Nanobody variants against the Agaricus bisporus lectin

Target, the Agaricus bisporus lectin: MTYTISIRVYQTTPKGFFRPVERTNWKYANGGTWDEVRGEYVLTMGGSGTSGSLRFVSSDTDESFVATFGVHNYKRWCDIVTNLTNEQTALVINQEYYGVPIRDQARENQLTSYNVANAKGRRFAIEYTVTEGDNLKANLIIG

Starting nanobody, numbered sequentially rather than by an antibody scheme: QVQLQESGGGLVQPGGSLRLSCAASGTISSLDNMGWYRQAPGKERELVASIILGDNTHYAESVEGRFTISRDNVKNTLYLQMNSLKPEDTAMYYCRDLFTNSWGQGTQVTVSS

This is the structural model for those sequences.
């Protein structure tokens, strides 16, 4: 069973502009591929048990984050990791969801929404707008 | 901190209309990233409608074309206009700032003949 997650990114530019610099997917199980279709990122997965991550950077404010979207035990999940070190790429973070306890827990939580602030007080949110079925939809909001 | 107070719920017949209000107070200066959620008995809260970045609206498929989210920044109030109400719209309705986990106490909508 194939799953898709269609993600629309919302942000303003007055206080820094975040652009995507990396996208990756879990390399095992049902895999995944990213496409861009009409202003949306579309993650296609061969089944449950996989995920994909996007890393965004705002160079003029020196801010970055990784947003991750996936399906675990037939339910969507999501997470946001902020305050990245130079070594915390989307590839590194995505793999941690399958072996690092705190990241495993985020995957196990199967959240339909998540929000977090970074060290500079900027807020980030994910909100799924379609939470069930095999054609999922979410908004990624950069405050 | 932000305080949200929902109002405008009630009992209505199928096909009827209600307008819900969410009065915002505290440190919120605009209603740029807001949502309406609902929770029916025995079910999880679900997103009904949202405004993102002040003017991008989204609706759950079950309410598209029937519900309209809007805001009045002068009154610091978020609205949900609900038309063509159905029994399955029966739920407690909540407003929320999408960047926080703070919720109001909700307002009950009951659609019943």
């Amino acid at each position: 069973m194939t799953y898709t997650i269609s993600i629309r990114v919302y942000q303003t530019t007055p206080k820094g502009f975040f652009r995507p610099v990396e996208r990756t997917n879990w390399k095992y199980a049902n895999g995944g591929t990213w496409d861009e279709v009409r202003g949306e990122y579309v993650l296609t997965m061969g089944g449950s048990g996989t995920s994909g991550s996007l890393r965004f950077v705002s160079s003029d404010t020196d801010e970055s984050f990784v947003a991750t979207f996936g399906v675990h035990n037939y339910k969507r999940w999501c997470d946001i990791v902020t305050n990245l070190t130079n070594e915390q790429t989307a590839l590194v973070i995505n793999q941690e969801y399958y072996g690092v306890p705190i990241r495993d827990q985020a995957r196990e939580n199967q959240l339909t929404s998540y929000n977090v602030a970074n060290a500079k007080g900027r807020r980030f949110a994910i909100e799924y707008t379609v939470t069930e079925g095999d054609n999922l939809k979410a908004n990624l909001i950069i405050g | 901190q932000v305080q949200l107070q929902e109002s405008g719920g009630g009992l209505v017949q199928p096909g009827g209309s209600l307008r819900l209000s969410c009065a915002a107070s505290g440190t919120i200066s605009s209603l740029d990233n807001m949502g309406w959620y609902r929770q029916a008995p025995g079910k999880e809260r679900e997103l009904v409608a949202s405004i993102i970045l002040g003017d991008n609206t989204h609706y759950a498929e079950s309410v598209e074309g029937r519900f309209t989210i809007s805001r009045d920044n002068v009154k610091n109030t978020l609205y949900l206009q609900m038309n063509s109400l159905k029994p399955e719209d029966t739920a407690m309705y909540y407003c929320r700032d999408l960047f926080t986990n703070s919720w109001g106490q909700g307002t009950q909508v009951t659609v019943s003949s």

All structures and effects here were computed, by comparing how a structure predictor rated each interface, and none was measured.

Variant 1. L53F/R96E/L98I was made on the starting nanobody, the first reference. In CDR2, L53 lay against target Y10 and T12. In CDR3, R96 grazed target S113 and N115, and L98 grazed target N115, A125 and I141. Predicted affinity was far lower, with no reliable binding geometry. The added ring, the charge reversal and the shifted branch could not be judged separately.

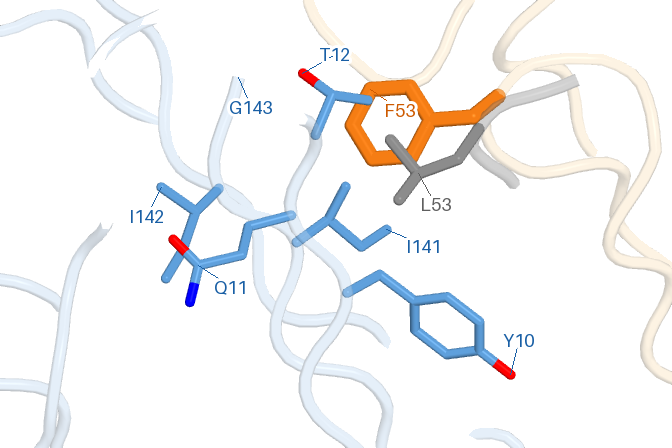
L53F near target Y10, T12 and I141, with the old side chain gray, the new one orange and target residues blue. Each close-up shows one of several predicted models, with close polar atoms joined by dashes; the description keeps to bonds found in a majority of the models.

Variant 2. N33D/L98I/T100I again changed L98, along with two other residues at the margin of contact: N33 in CDR1, by target I141, and T100 in CDR3, by target N115. It scored far below the reference and could not be placed with confidence. A carboxylate beside hydrophobic I141 might be costly, but nothing isolated that effect.

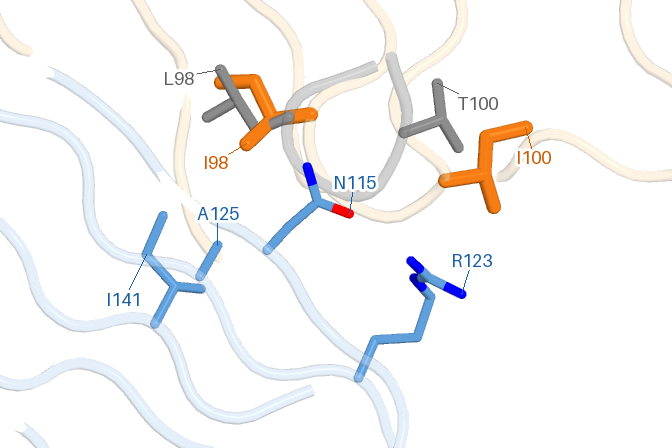
L98I/T100I overlaid on the earlier pose, with target N115, R123, A125 and I141.

Variant 3. L98F put an aromatic ring where leucine had only brushed target N115, A125 and I141. This was predicted to destabilize the complex severely, and the pose became uncertain. Light contact evidently need not mean spare room, and the ring may have been too bulky for this strand surface.

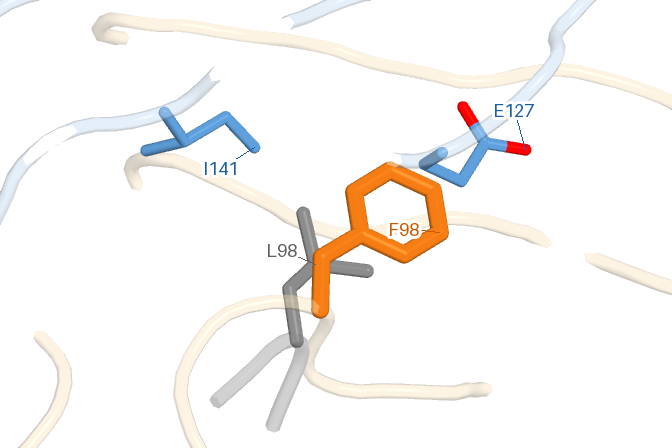
L98F beside target E127 and I141.

Variant 4. N33F/L53R/N101D altered all three CDRs. N33 had skimmed target I141, L53 had rested on target Y10 and T12, and N101 had hydrogen-bonded to target N115. The combination was expected to hurt badly and gave no dependable pose. Extra bulk and two new charges arrived together, so the cause stayed open.

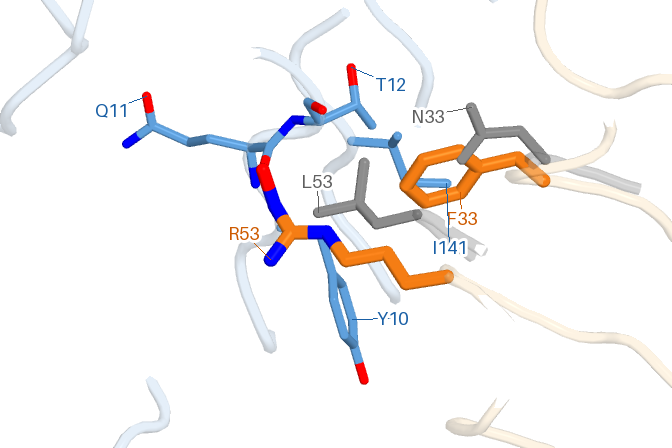
N33F/L53R with target Y10, Q11, T12 and I141.

Variant 5. F99Y added a hydroxyl to a heavily engaged CDR3 residue. F99 sat against target R123, F124, A125, I141 and G143, and its backbone hydrogen-bonded to R123. Predicted affinity dropped sharply, and no convincing complex emerged. This largely nonpolar spot probably lacked either room or a polar partner for the hydroxyl.

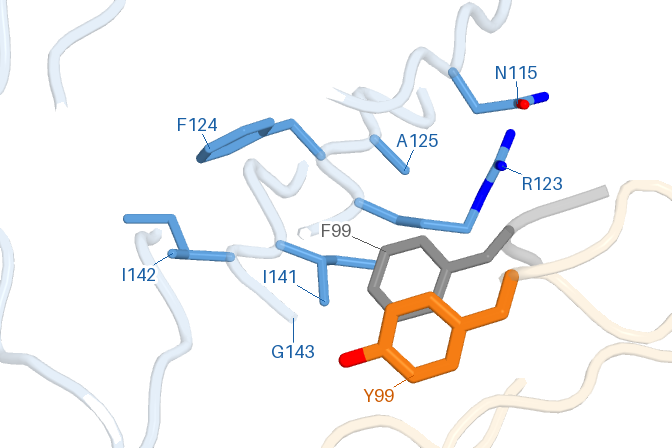
F99Y overlaid on the earlier pose, among target R123, F124, A125, I141 and G143.

Variant 6. L98I, now alone, moved the branch of the side chain that grazed target N115, A125 and I141. The variant scored below the reference. Isoleucine kept those faint contacts and added one to target E127, while binder F99 reached target T12. The contacts did not explain the loss.

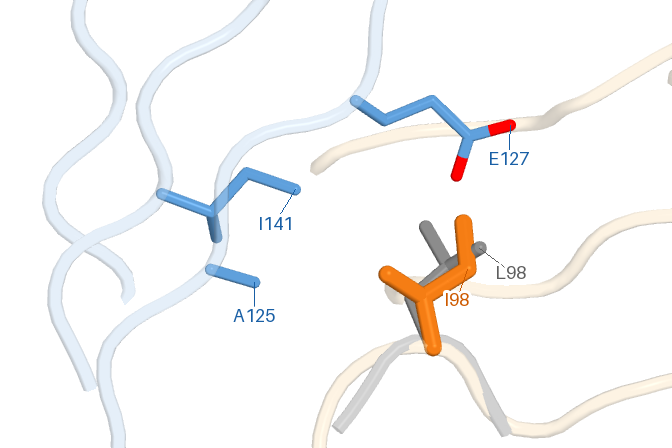
L98I beside target A125, E127 and I141.

Variant 7. L98P replaced the same lightly engaged leucine with proline. It was predicted to be strongly destabilizing, and the nanobody had no trustworthy placement. Proline removes the backbone NH and restricts the chain, which may have distorted CDR3 just ahead of F99.

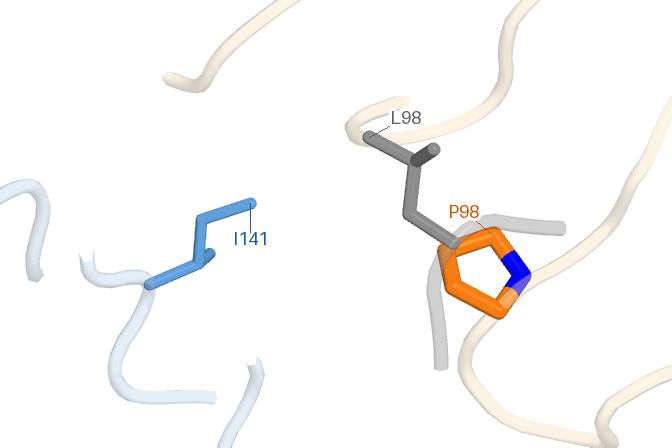
L98P overlaid on the earlier pose, next to target I141.

Variant 8. L53N swapped the leucine on target Y10 and T12 for a polar residue of similar size. Predicted affinity was essentially unchanged, and the reference stayed. Asparagine held on to T12 but left Y10, while binder F99 picked up target I142. Position 53 apparently did not need to be hydrophobic.

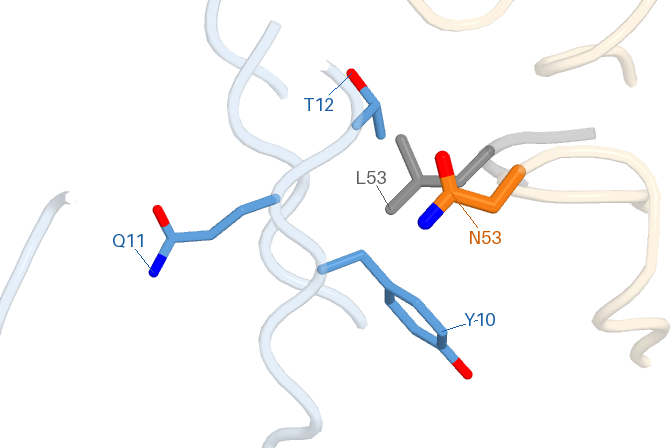
L53N with target Y10, Q11 and T12.

Variant 9. N33V placed a small, branched hydrophobic residue where asparagine had hardly reached target I141. It scored level with the reference and was not kept. Valine did pack against I141, and binder D32 and L98 gained contacts with target T12 and A125, respectively. Binder L53 lost target Y10, however, which may have offset the gains.

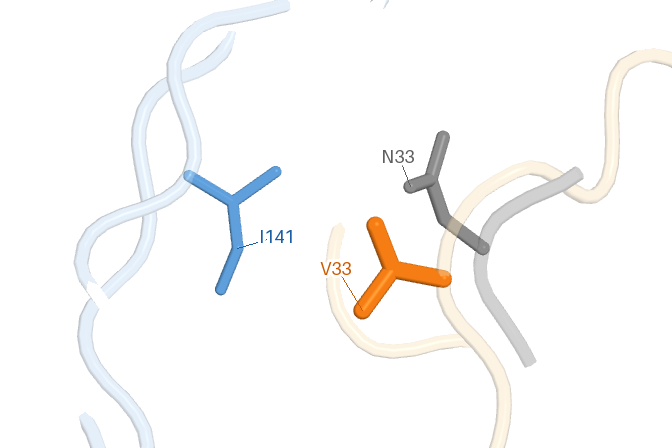
N33V next to target I141.

Variant 10. I52M changed the CDR2 residue that lay across target Y10, N139 and I141. The mutation was expected to hurt a great deal, and it left the binding mode unresolved. Compact, branched isoleucine probably fitted these strand residues in a way that longer, more flexible methionine could not.

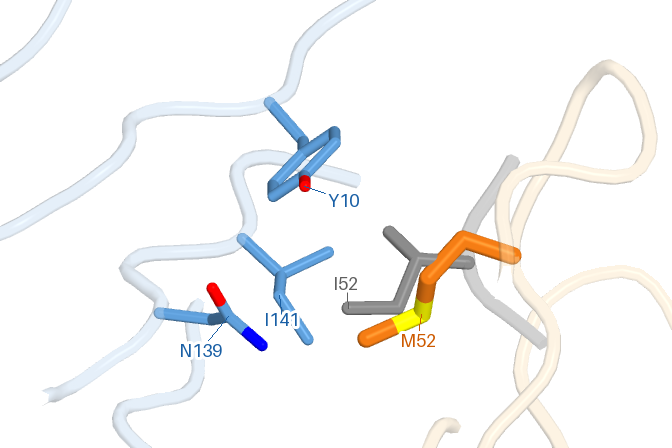
I52M overlaid on the earlier pose, with target Y10, N139 and I141.

Variant 11. L53R, on its own, put a long cation at the contact with target Y10 and T12. The complex was predicted to be much less stable, with no credible pose. Since asparagine had been tolerated, length or charge was a likelier problem than polarity. This mutation could have been enough to account for variant 4.

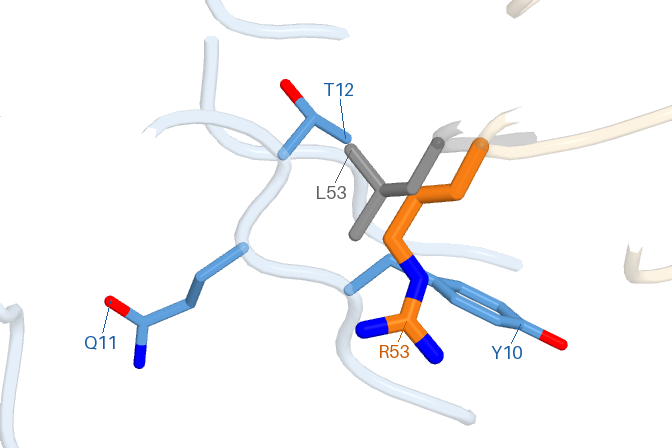
L53R with target Y10, Q11 and T12.

Variant 12. T100L enlarged a CDR3 residue that had made only glancing contact with target N115. Predicted affinity was higher, and this became the reference. Leucine packed against target R123, plausibly using the nonpolar stretch of the arginine side chain, which threonine may have been too short to reach.

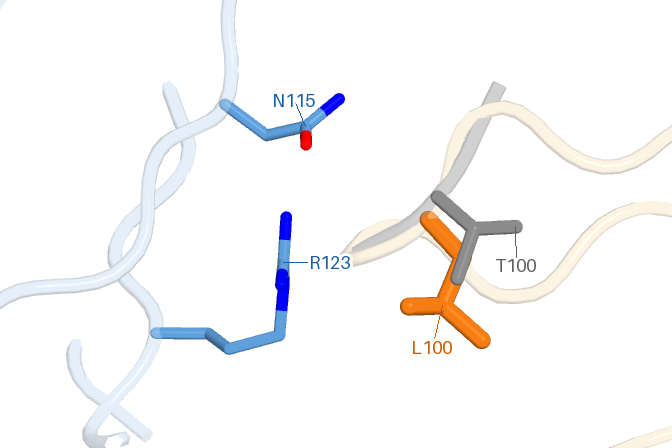
T100L with target N115 and R123.

Variant 13. L98I was tried again on the T100L background, where L98 now sat firmly against target I141. It scored far below the new reference. Isoleucine only skimmed target N115, A125 and I141. Binder I52 lost target N139, and the hydrogen bond from binder N101 to target N115 became simple packing. The shifted branch seemed to fit poorly while F99 was its neighbor.

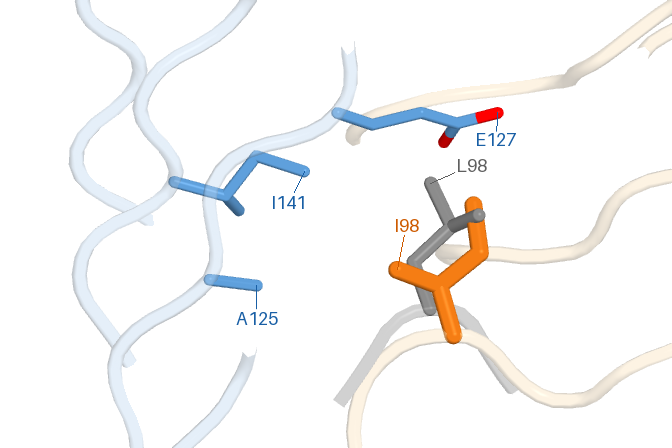
L98I in the T100L background, with target A125, E127 and I141.

Variant 14. L53Y/N56Y/F99Y introduced three tyrosines. In CDR2, L53 had contacted target Y10 and T12, and N56 had leaned on Y10. F99 had covered target R123 to A125 and I141 to G143. Predicted affinity fell steeply, and no pose was reliable. F99Y alone had done the same earlier, so little could be learned about the CDR2 tyrosines.

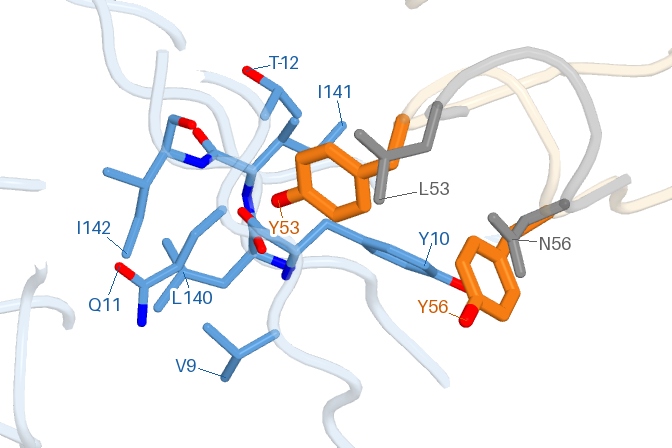
L53Y/N56Y overlaid on the earlier pose, near target Y10, Q11, T12 and I141.

Variant 15. H58D/L98I/F99L changed both CDR2 and CDR3. H58 had hydrogen-bonded to target Y10 and N139 and touched target T129. L98 had rested on target I141, and F99 had filled the neighboring patch while bonding to target R123 through its backbone. The set was predicted to stabilize the complex, and all three mutations joined T100L in the reference.

D58 kept the T129 contact and the N139 bond. The backbones of I98 and L99 both formed hydrogen bonds to target N115, and L99 retained the R123 bond and packing on target R123, F124, I141 and G143. In exchange, binder N101 lost its bond to N115, L47 left target E127 and I52 left target N139. A smaller residue at 99 may have let CDR3 settle against the target strand and accommodate I98, though no single mutation could be credited.

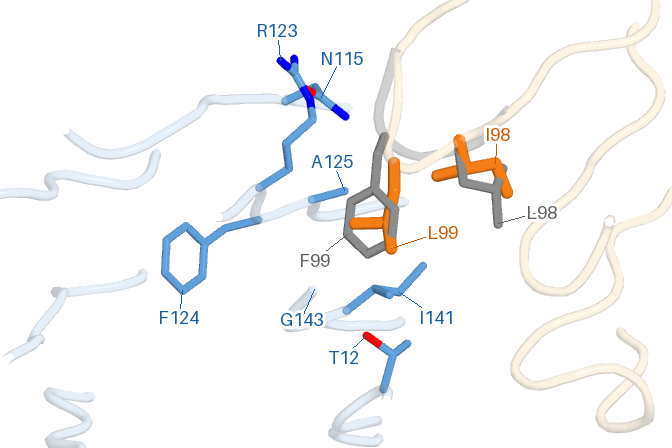
L98I/F99L with target N115, R123, F124, A125, I141 and G143.

Variant 16. N33T changed the CDR1 asparagine, which now brushed target T12 and I141. It was expected to help and was carried forward. Threonine packed on I141, and binder I52 regained target N139. A small branched residue seemed to fit here. Valine had made the same I141 contact without a gain, so the difference could have come from the hydroxyl or from the changed background.

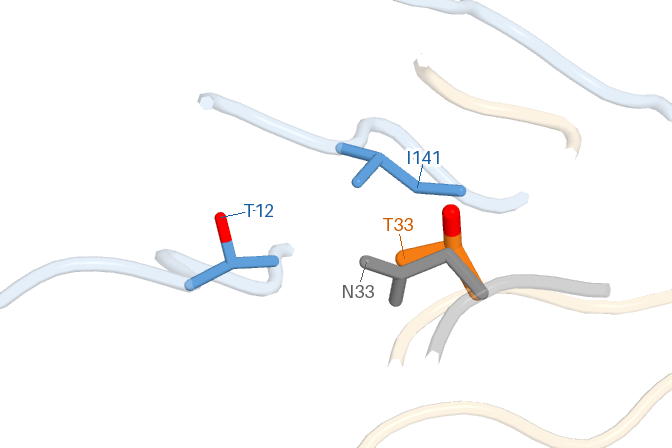
N33T with target T12 and I141.

Variant 17. L99M removed the branch from the leucine that contacted target R123, F124, I141 and G143 and made backbone bonds to target N115 and R123. Predicted affinity stayed about the same, so leucine remained. Methionine packed on target R123, F124, I141 and I142 but lost both bonds. A new hydrogen bond from binder R96 to target S113 may have partly compensated.

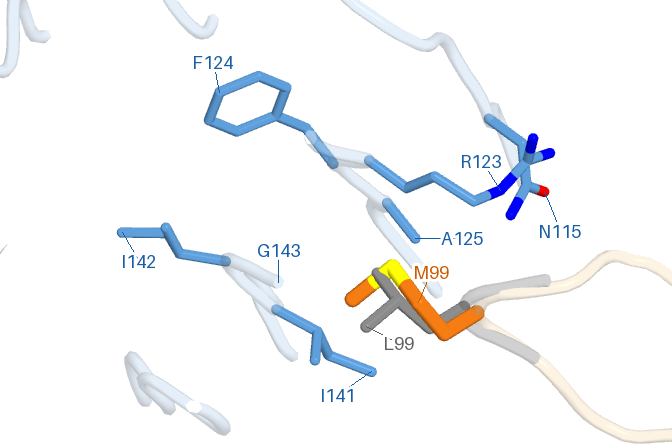
L99M among target N115, R123, F124, I141, I142 and G143.

Variant 18. D58Y/L99I/L100I replaced the aspartate at target T129 and N139, the leucine spanning target R123, F124, I141 and G143, and L100, by now only loosely touching target N115 and R123. It scored far below the reference. Y58 packed on target Y10, T129 and N139, and hydrogen-bonded to Y10 instead of N139. I99 kept only I141 and G143 and lost both backbone bonds, while I100 just grazed R123. Branching close to the backbone may have pulled CDR3 off the target strand, although the three effects were not separated.

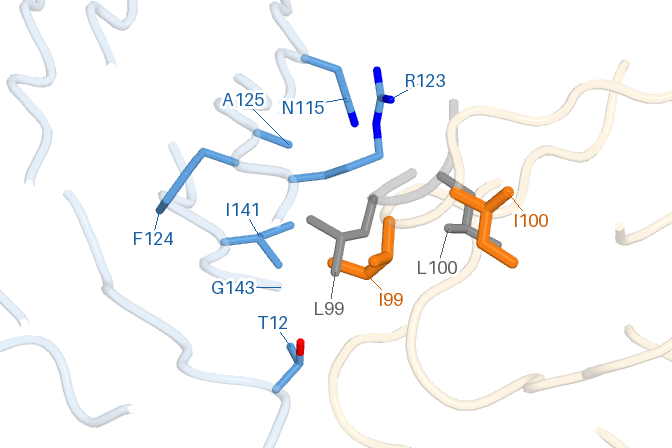
L99I/L100I with target N115, R123, F124, I141 and G143.

The best design overall was variant 16, carrying N33T/H58D/L98I/F99L/T100L. It scored far above the starting nanobody, and its interface was predicted with confidence.

Final sequence: QVQLQESGGGLVQPGGSLRLSCAASGTISSLDTMGWYRQAPGKERELVASIILGDNTDYAESVEGRFTISRDNVKNTLYLQMNSLKPEDTAMYYCRDILLNSWGQGTQVTVSS

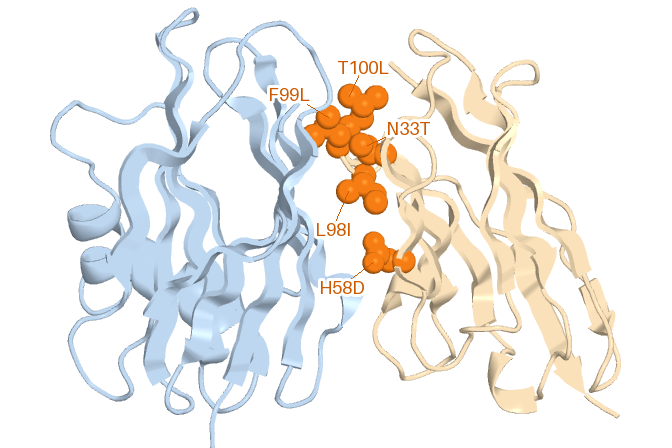
The final complex, with the target pale blue, the nanobody pale orange and side chains that differ from the start as orange spheres.

For this target, the predictions favored compact side chains on a surface made mostly of strands. Target I141 was the hub, contacted by binder T33, I52 and L99. Position 33 suited threonine, and position 52 preferred isoleucine to methionine. Position 99 wanted a nonpolar residue that also reached target R123 and F124, with leucine and methionine about equal. Leucine was favored over threonine at 100, although its R123 contact later faded. Isoleucine at 98 was favored only together with D58 and L99, where the CDR3 backbone bonded to target N115 and R123.

Around that core, binder L53 and N56 rested on target Y10, with asparagine also acceptable at 53. Binder D58 hydrogen-bonded to target N139 and shared target T129 with framework L47. Target E127 took a hydrogen bond from framework Y37 and a salt bridge from R96, neither of which was tested alone.

The predictions argued against methionine at 52, arginine at 53, phenylalanine or proline at 98, tyrosine at 99, and isoleucine at 98 in designs that kept H58 and F99. Isoleucine at 99 or 100 and aromatics at 33, 53, 56 or 58 appeared only in low-scoring combinations, so the case against them was weaker.